Side-chain swaps in a minibinder against a Halomicrobium CMP/dCMP deaminase

The target is a zinc-binding CMP/dCMP deaminase from Halomicrobium.

Target sequence: MADPDFEEFDHERHVQSAIDLARAAADRGDRPFGSVLVRDDEQIAAASNRVVTEDDLRRHPELDLALAAERSYTPEERARTVMYTSTEPCPMCAGGLRSVGLGRIVYSVGGDEIHEFTGGEPTVRSGAILDGVTDVTGPVCHEAGLAVHEAFDW

Starting binder sequence: SSEAEDFIAEIVKDKDDEEFFIVVARLYAMLAAAAEENIPKEEKFSKFKNFVKDQGYDIDELFGEDFDEDDFNFITGNVDFDFGDDFYRKNKR

Every structure described here, and every gain, loss or lack of change, is estimated by computation rather than measured.

The first mutant swaps binder Glu18 to Lys. The glutamate, in the binder's second helix, forms a salt bridge with target Arg59 and rests against Leu67, though it also lies near the like charge of Asp64. The mutant is predicted to bind much worse, and the starting design remains the parent sequence. No reliable bound arrangement emerges, so the lysine's contacts are unknown. A likely cause is repulsion from the target's nearby arginines.

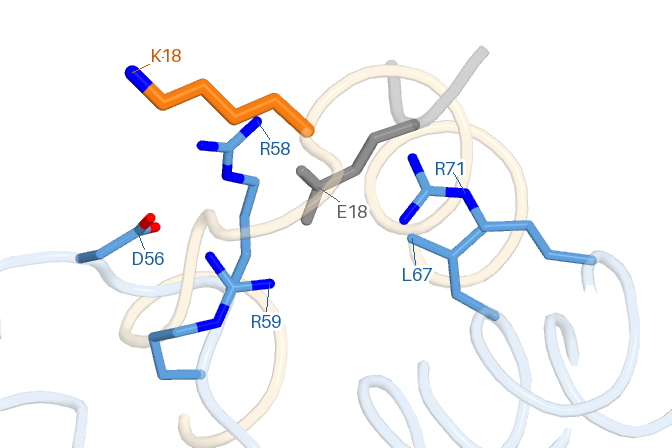
Glu18 to Lys, overlaid on the parent's pose near target Arg58, Arg59 and Arg71, with the old side chain gray, the new one orange and target residues blue. The close-ups each come from a single predicted structure, whose polar contacts are dashed; some don't hold up in repeat predictions, and the text doesn't count them.

The next mutant combines Tyr28 to Arg with Glu36 to Asp. Binder Tyr28, in the second helix, lies against target Gly95 and Arg98, while Glu36, in a loop, only grazes Val124. Predicted binding is improved, and both swaps enter the parent sequence. Arg28 keeps the tyrosine's contacts and adds hydrogen bonds to target Ser99 and the backbone of Gly95, while Asp36 remains peripheral. Binder Ile22 also meets target Arg58. The hydrogen bonds may outweigh the like charge of Arg98, but neither swap can be credited alone.

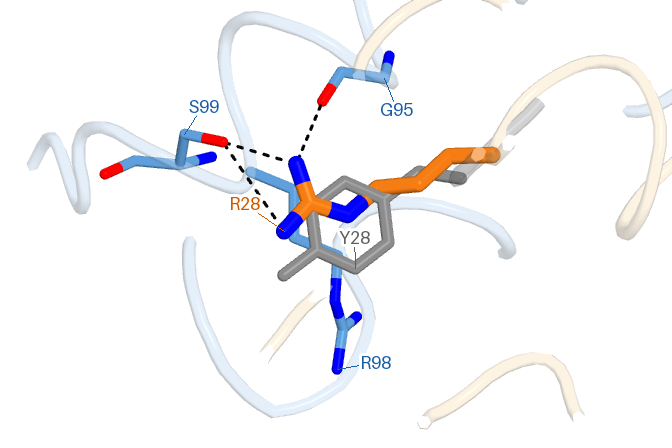
Tyr28 to Arg, with target Gly95, Arg98 and Ser99.

Ala33 to Val is then paired with Phe51 to Trp. Binder Ala33, in the second helix, scarcely reaches target Val124, and Phe51, in the third, covers Cys90, Pro91 and Thr123. Predicted binding is unchanged, so the parent stays. The valine makes hardly more contact than alanine, and the tryptophan sits on target Pro91 and Met92. The larger ring seems to trade one patch of surface for another.

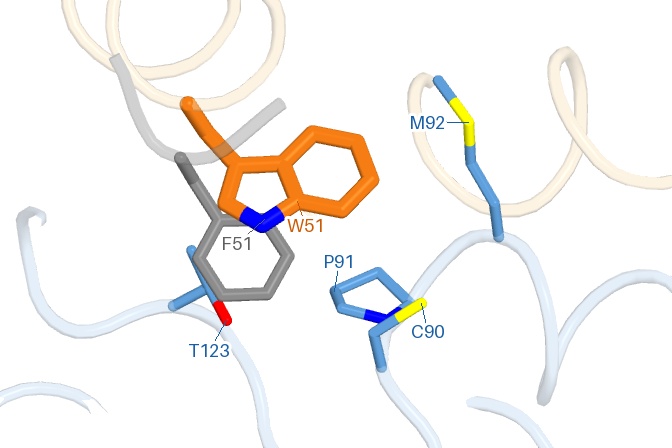
Phe51 to Trp, with target Cys90, Pro91, Met92 and Thr123.

Another mutant removes two negative charges, through Asp58 to Val and Asp85 to Gln. Binder Asp58 is a loop residue with no lasting target contact, whereas Asp85, in the sixth helix, forms a salt bridge with target Arg98. The pair is expected to hurt and is dropped. Val58 stays clear of the target, Gln85 only brushes its Ser99, and binder Lys92 loses a salt bridge to target Glu70. The missing charge pairs may be responsible, though an effect of Val58 on the binder's loop cannot be excluded.

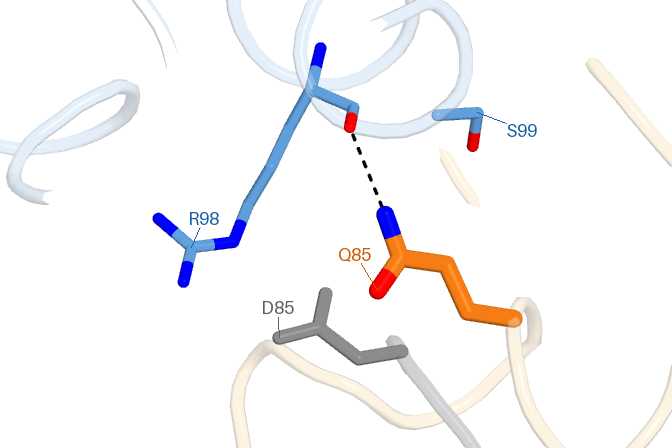
Asp85 to Gln, with target Arg98 and Ser99.

Binder Tyr88, also in the sixth helix, hydrogen-bonds to target Glu70 and leans on Ser99. Swapping Tyr88 to Phe, which removes only the hydroxyl, is expected to reduce affinity, and the tyrosine stays. The phenylalanine ring lies against Glu70 but cannot donate a hydrogen bond. A carboxylate is usually better served by a polar partner than by a bare ring, which probably explains the loss.

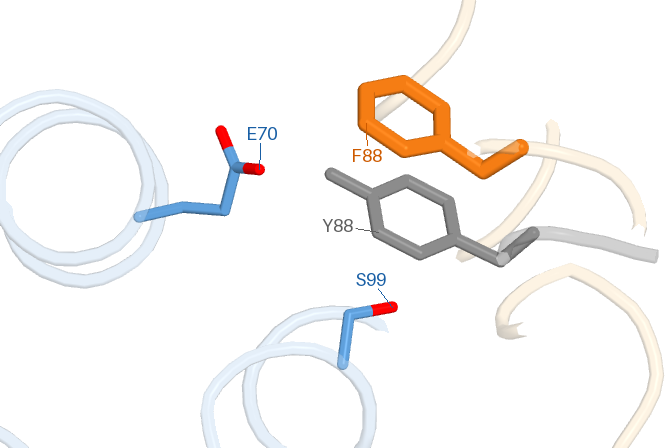
Tyr88 to Phe, with target Glu70 and Ser99.

Glu19 to Asp shortens an acidic side chain in the binder's second helix that makes only glancing contact with target Arg58. This mutant is predicted to bind worse and is set aside. The aspartate actually forms a salt bridge with Arg58, so the contacts do not explain the result. One possibility is that aspartate, a poorer helix former than glutamate, costs more than an exposed ion pair returns.

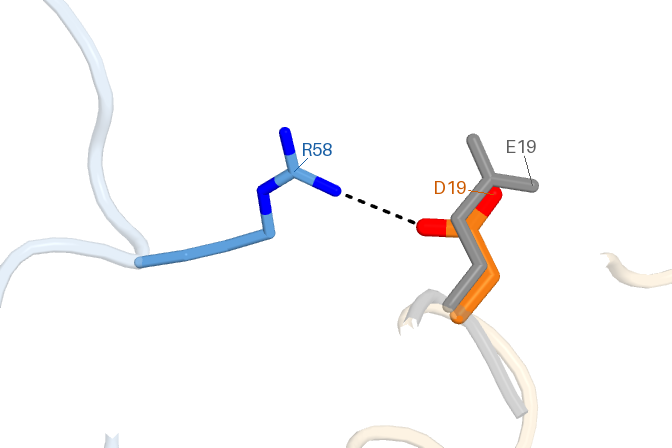
Glu19 to Asp, with target Arg58.

Ala33 to Tyr returns to the binder's small side chain at the fringe of target Val124. The swap is expected to enhance affinity and joins the parent sequence. The ring spans target Pro91 and Val124, apparently reaching nonpolar surface that neither alanine nor valine could cover. Binder Asp36 also settles against Val124, and binder Asn50 gains a hydrogen bond to target Glu121. The gain comes despite the loss of the bridge between binder Asp85 and target Arg98, suggesting that this pair is not indispensable.

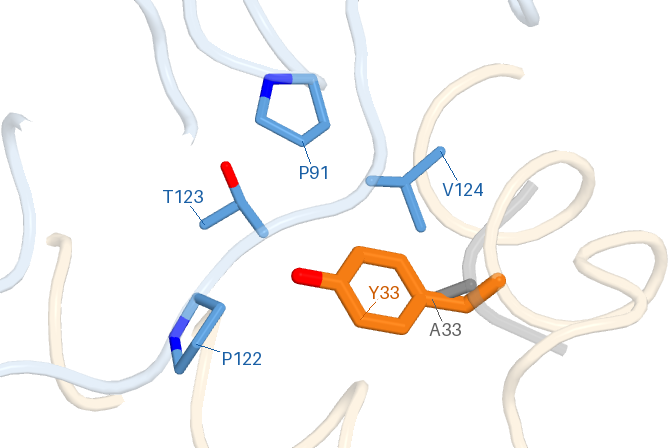
Ala33 to Tyr, with target Pro91, Pro122, Thr123 and Val124.

Binder Ala25, in the second helix, sits directly against target Gly95. With Ala25 swapped to Glu, predicted binding is sharply reduced, and the alanine is kept. The glutamate touches target Leu63 and Met92 as well as Gly95, while binder Asn50 and Asp54 lose contacts with target Glu121. Touching more residues is no advantage here, probably because a bulky, charged group is pushed into a close, nonpolar space with nothing to offset its charge.

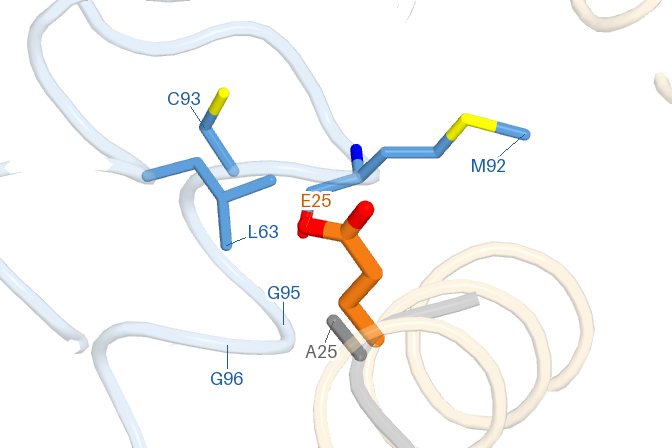
Ala25 to Glu, with target Leu63, Met92, Gly95 and Gly96.

Phe81 to Trp enlarges a ring in the binder's sixth helix that rests on target Arg98 and Ile129. The swap is expected neither to help nor to hurt, and it is not retained. Tryptophan meets the same residues, which suggests that phenylalanine already covers the useful surface.

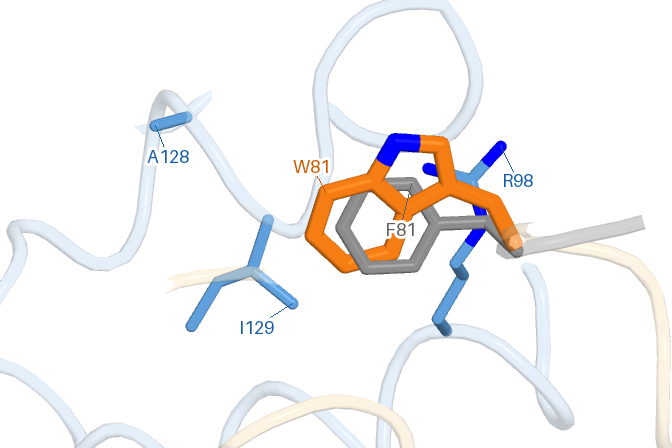
Phe81 to Trp, with target Arg98, Ala128 and Ile129.

Arg26 to Phe changes a binder residue in the second helix that lies on target Met92. The mutant is predicted to bind better and becomes the parent sequence. Phe26 also lies on Met92, and an aromatic ring is plausibly a better partner for methionine than a charged side chain is. Removing a positive charge near target Arg58 may contribute too, since binder Glu18 now forms a salt bridge with it. Binder Lys92 pairs with target Glu70 again, although binder Phe21 loses touch with Glu70 and Val100.

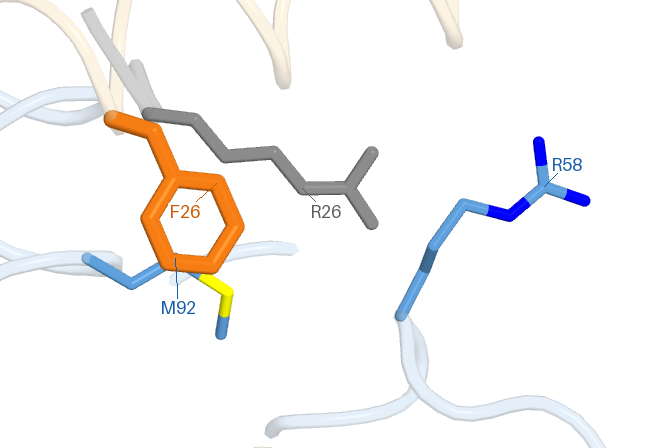
Arg26 to Phe, with target Arg58 and Met92.

Arg28 to Gly removes the binder side chain that lies along target Gly95, Arg98 and Ser99 and hydrogen-bonds to Ser99 and the Gly95 backbone. This is expected to hurt, so the arginine stays. Glycine makes only faint contact with target Gly95 and Ile129, and binder Ala25, Ala32 and Phe81 lose some of their packing. The arginine's bonds and bulk both seem useful, though glycine may also loosen the helix.

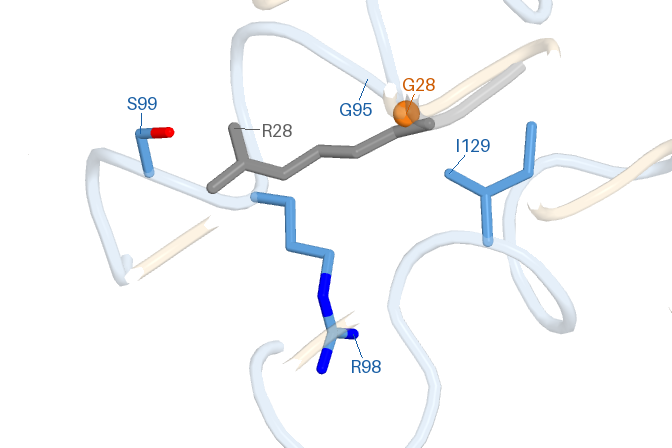
Arg28 to Gly, with target Gly95, Arg98, Ser99 and Ile129.

Ala29 to Phe comes together with Asp36 to Ile. Binder Ala29, in the second helix, touches target Pro91, and Asp36 touches Val124. Predicted binding is reduced, and neither swap is kept. Phe29 reaches target Pro91 and Val124, Ile36 lies on Thr123, and binder Tyr33 loses its contact with Pro91. The new ring may be competing with Tyr33 for the same surface, but its effect cannot be separated from the isoleucine's.

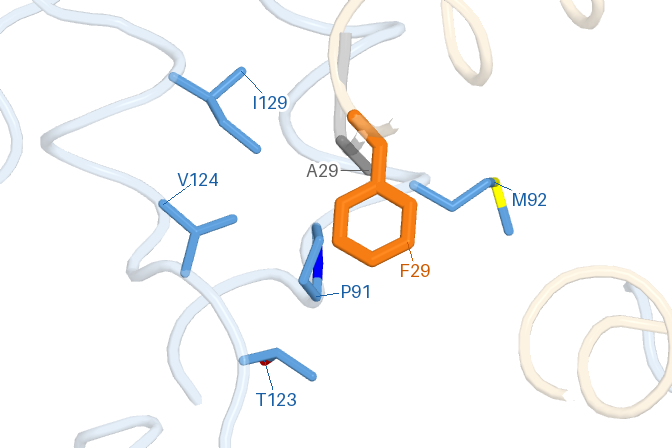
Ala29 to Phe, with target Pro91, Met92, Thr123 and Val124.

Glu18 to Gln neutralizes the binder residue that now forms salt bridges with target Arg58 and Arg59 and rests against Leu67. Predicted binding is essentially unchanged, and the parent keeps its glutamate. Glutamine holds only the Leu67 contact, while elsewhere binder Gln55 gains a hydrogen bond to target His60. The salt bridges thus appear dispensable, and the earlier lysine probably did its harm by adding a positive charge more than by removing a negative one.

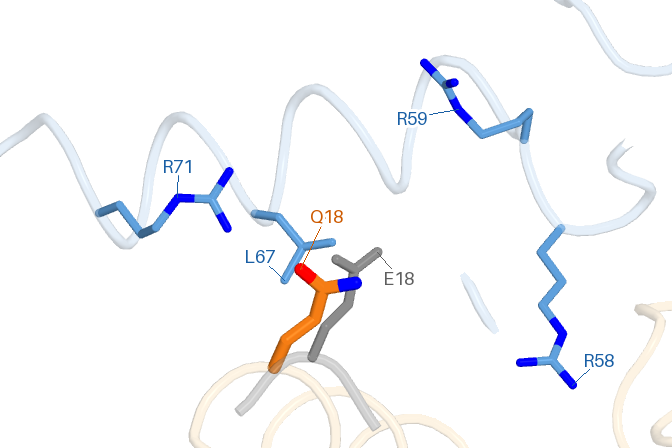
Glu18 to Gln, with target Arg58, Arg59, Leu67 and Arg71.

Binder Gln55, in the third helix, skims target Leu57, His60, Cys90 and Met92. Swapping Gln55 to Tyr is expected to leave affinity about where it was, so the parent stands. The ring packs against target His60 and Cys90, but binder Tyr33 loses target Pro91 and binder Phe51 loses target Thr123. The gains and losses may simply cancel.

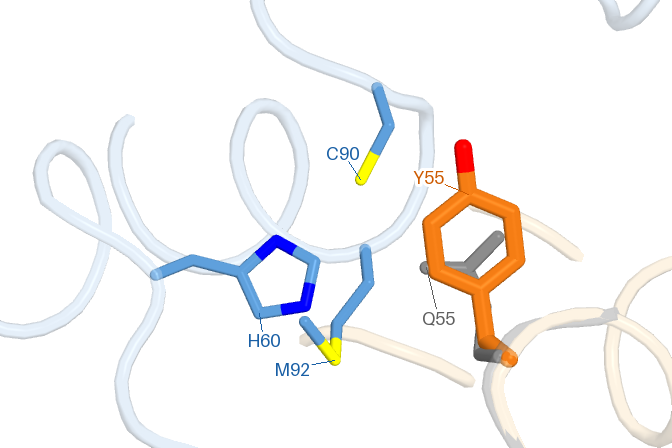
Gln55 to Tyr, with target His60, Cys90 and Met92.

Phe21 to Met replaces a ring in the binder's second helix that nestles among target Leu63, Ala66, Leu67, Gly96 and Ser99. The mutant is predicted to bind about as well as the parent and is not carried forward. Methionine retains only the contacts with the leucines, while binder Asp85 gains a hydrogen bond to target Ser99. A flexible nonpolar chain that reaches Leu63 and Leu67 may be enough here.

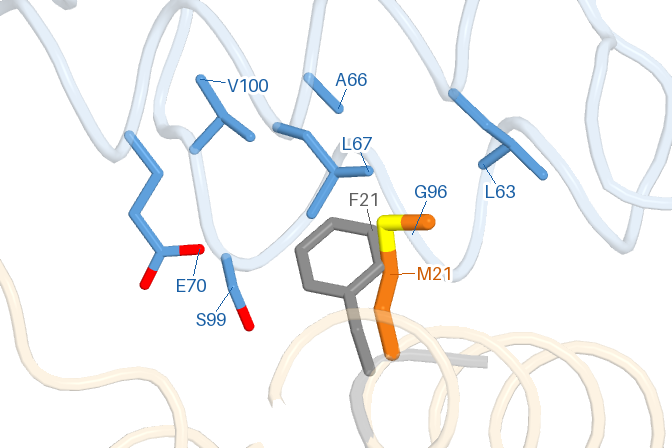
Phe21 to Met, with target Leu63, Ala66, Leu67, Gly96 and Ser99.

Asp36 to Gln alters the binder's loop residue beside target Val124. Predicted binding holds steady, and the aspartate remains. Glutamine touches the same valine, so the negative charge seems to matter little at this edge of the interface.

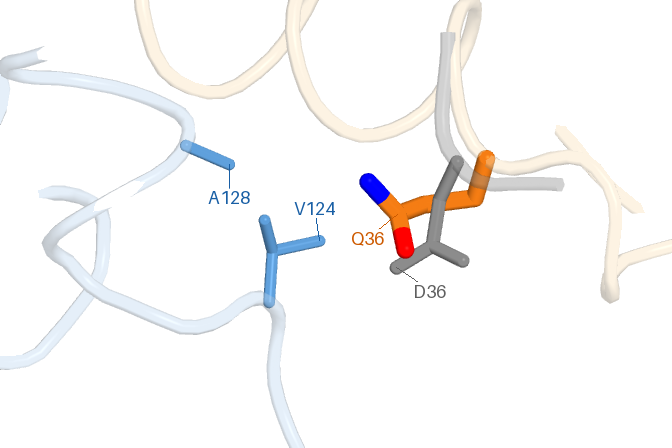
Asp36 to Gln, with target Val124 and Ala128.

Ala29 to Ile and Asp36 to Met again change the binder residues that touch target Pro91 and Val124, respectively. The combination is expected to reduce affinity and is discarded. Ile29 contacts target Pro91 and Met92, while Met36 finds no stable partner. Binder Tyr33 again loses target Pro91, and binder Asn50 loses its hydrogen bond to target Glu121. Crowding at position 29 is a plausible cause, though the methionine may share the blame.

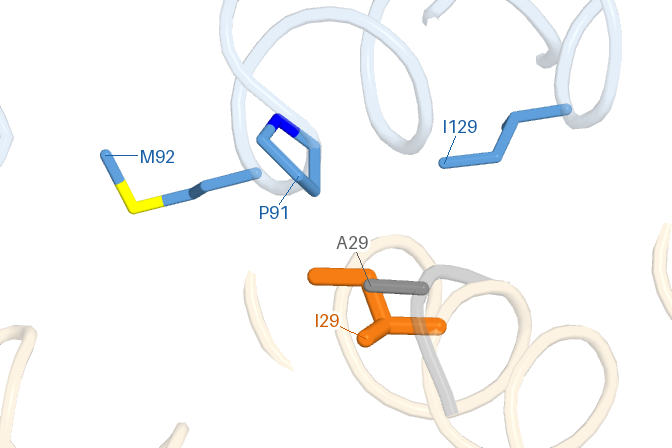
Ala29 to Ile, with target Pro91, Met92 and Ile129.

Phe21 to Ile is combined with Ala29 to Leu, changing the binder's ring beside target Leu63 and Leu67 and its methyl group on target Pro91. This mutant is predicted to bind far worse, leaving the parent in place. Ile21 touches target Leu67 and Gly96 but misses Leu63, which methionine could reach. Leu29 sits on Pro91, from which binder Tyr33 is once more separated. A poorer fit at position 21 and crowding at 29 could both contribute.

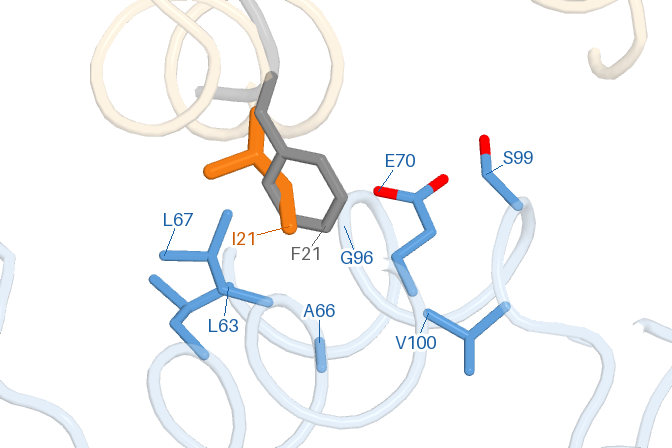
Phe21 to Ile, with target Leu63, Ala66, Leu67, Gly96 and Ser99.

The best design overall carries Arg26 to Phe, Tyr28 to Arg, Ala33 to Tyr and Glu36 to Asp. It is predicted to bind much better than the starting design, and its interface is modelled with confidence.

Final binder sequence: SSEAEDFIAEIVKDKDDEEFFIVVAFLRAMLAYAADENIPKEEKFSKFKNFVKDQGYDIDELFGEDFDEDDFNFITGNVDFDFGDDFYRKNKR

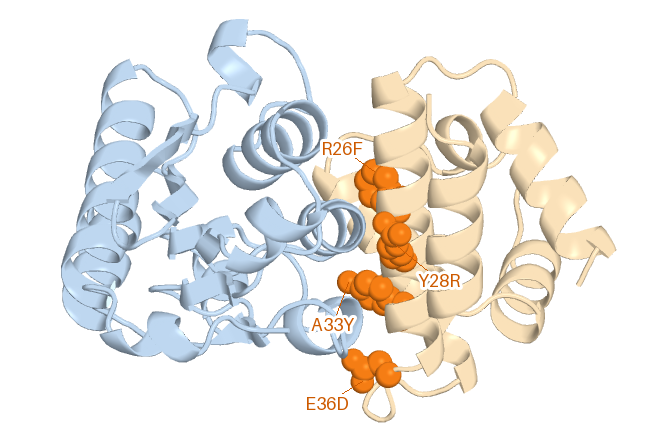
The whole final complex, with the target pale blue, the binder pale orange and the side chains that differ from the start as orange spheres.

The predictions favor a binder whose second helix carries most of the interface, with large and small side chains each in its place. Binder position 21 suits phenylalanine or methionine against target Leu63 and Leu67, position 26 suits phenylalanine on target Met92, and position 33 suits tyrosine across target Pro91 and Val124. Between them, alanine is favored at binder positions 25 and 29, facing target Gly95 and Pro91. Every enlargement at 29 coincides with Tyr33 leaving Pro91, although each comes with a second swap.

Around this core, the predictions favor hydrogen-bond donors: binder Arg28 for target Ser99 and the Gly95 backbone, and binder Tyr88 for target Glu70. Aromatic rings at binder positions 51 and 81 cover target Pro91 and Ile129, respectively, with no sign that larger rings add anything. Position 18 accepts glutamate or glutamine, and position 36 aspartate or glutamine.

The changes most strongly disfavored are lysine at binder position 18, glutamate at 25, and isoleucine at 21 together with leucine at 29. The predictions also weigh against glycine at 28, aspartate at 19, removing the hydroxyl of Tyr88, and replacing Asp58 and Asp85 together.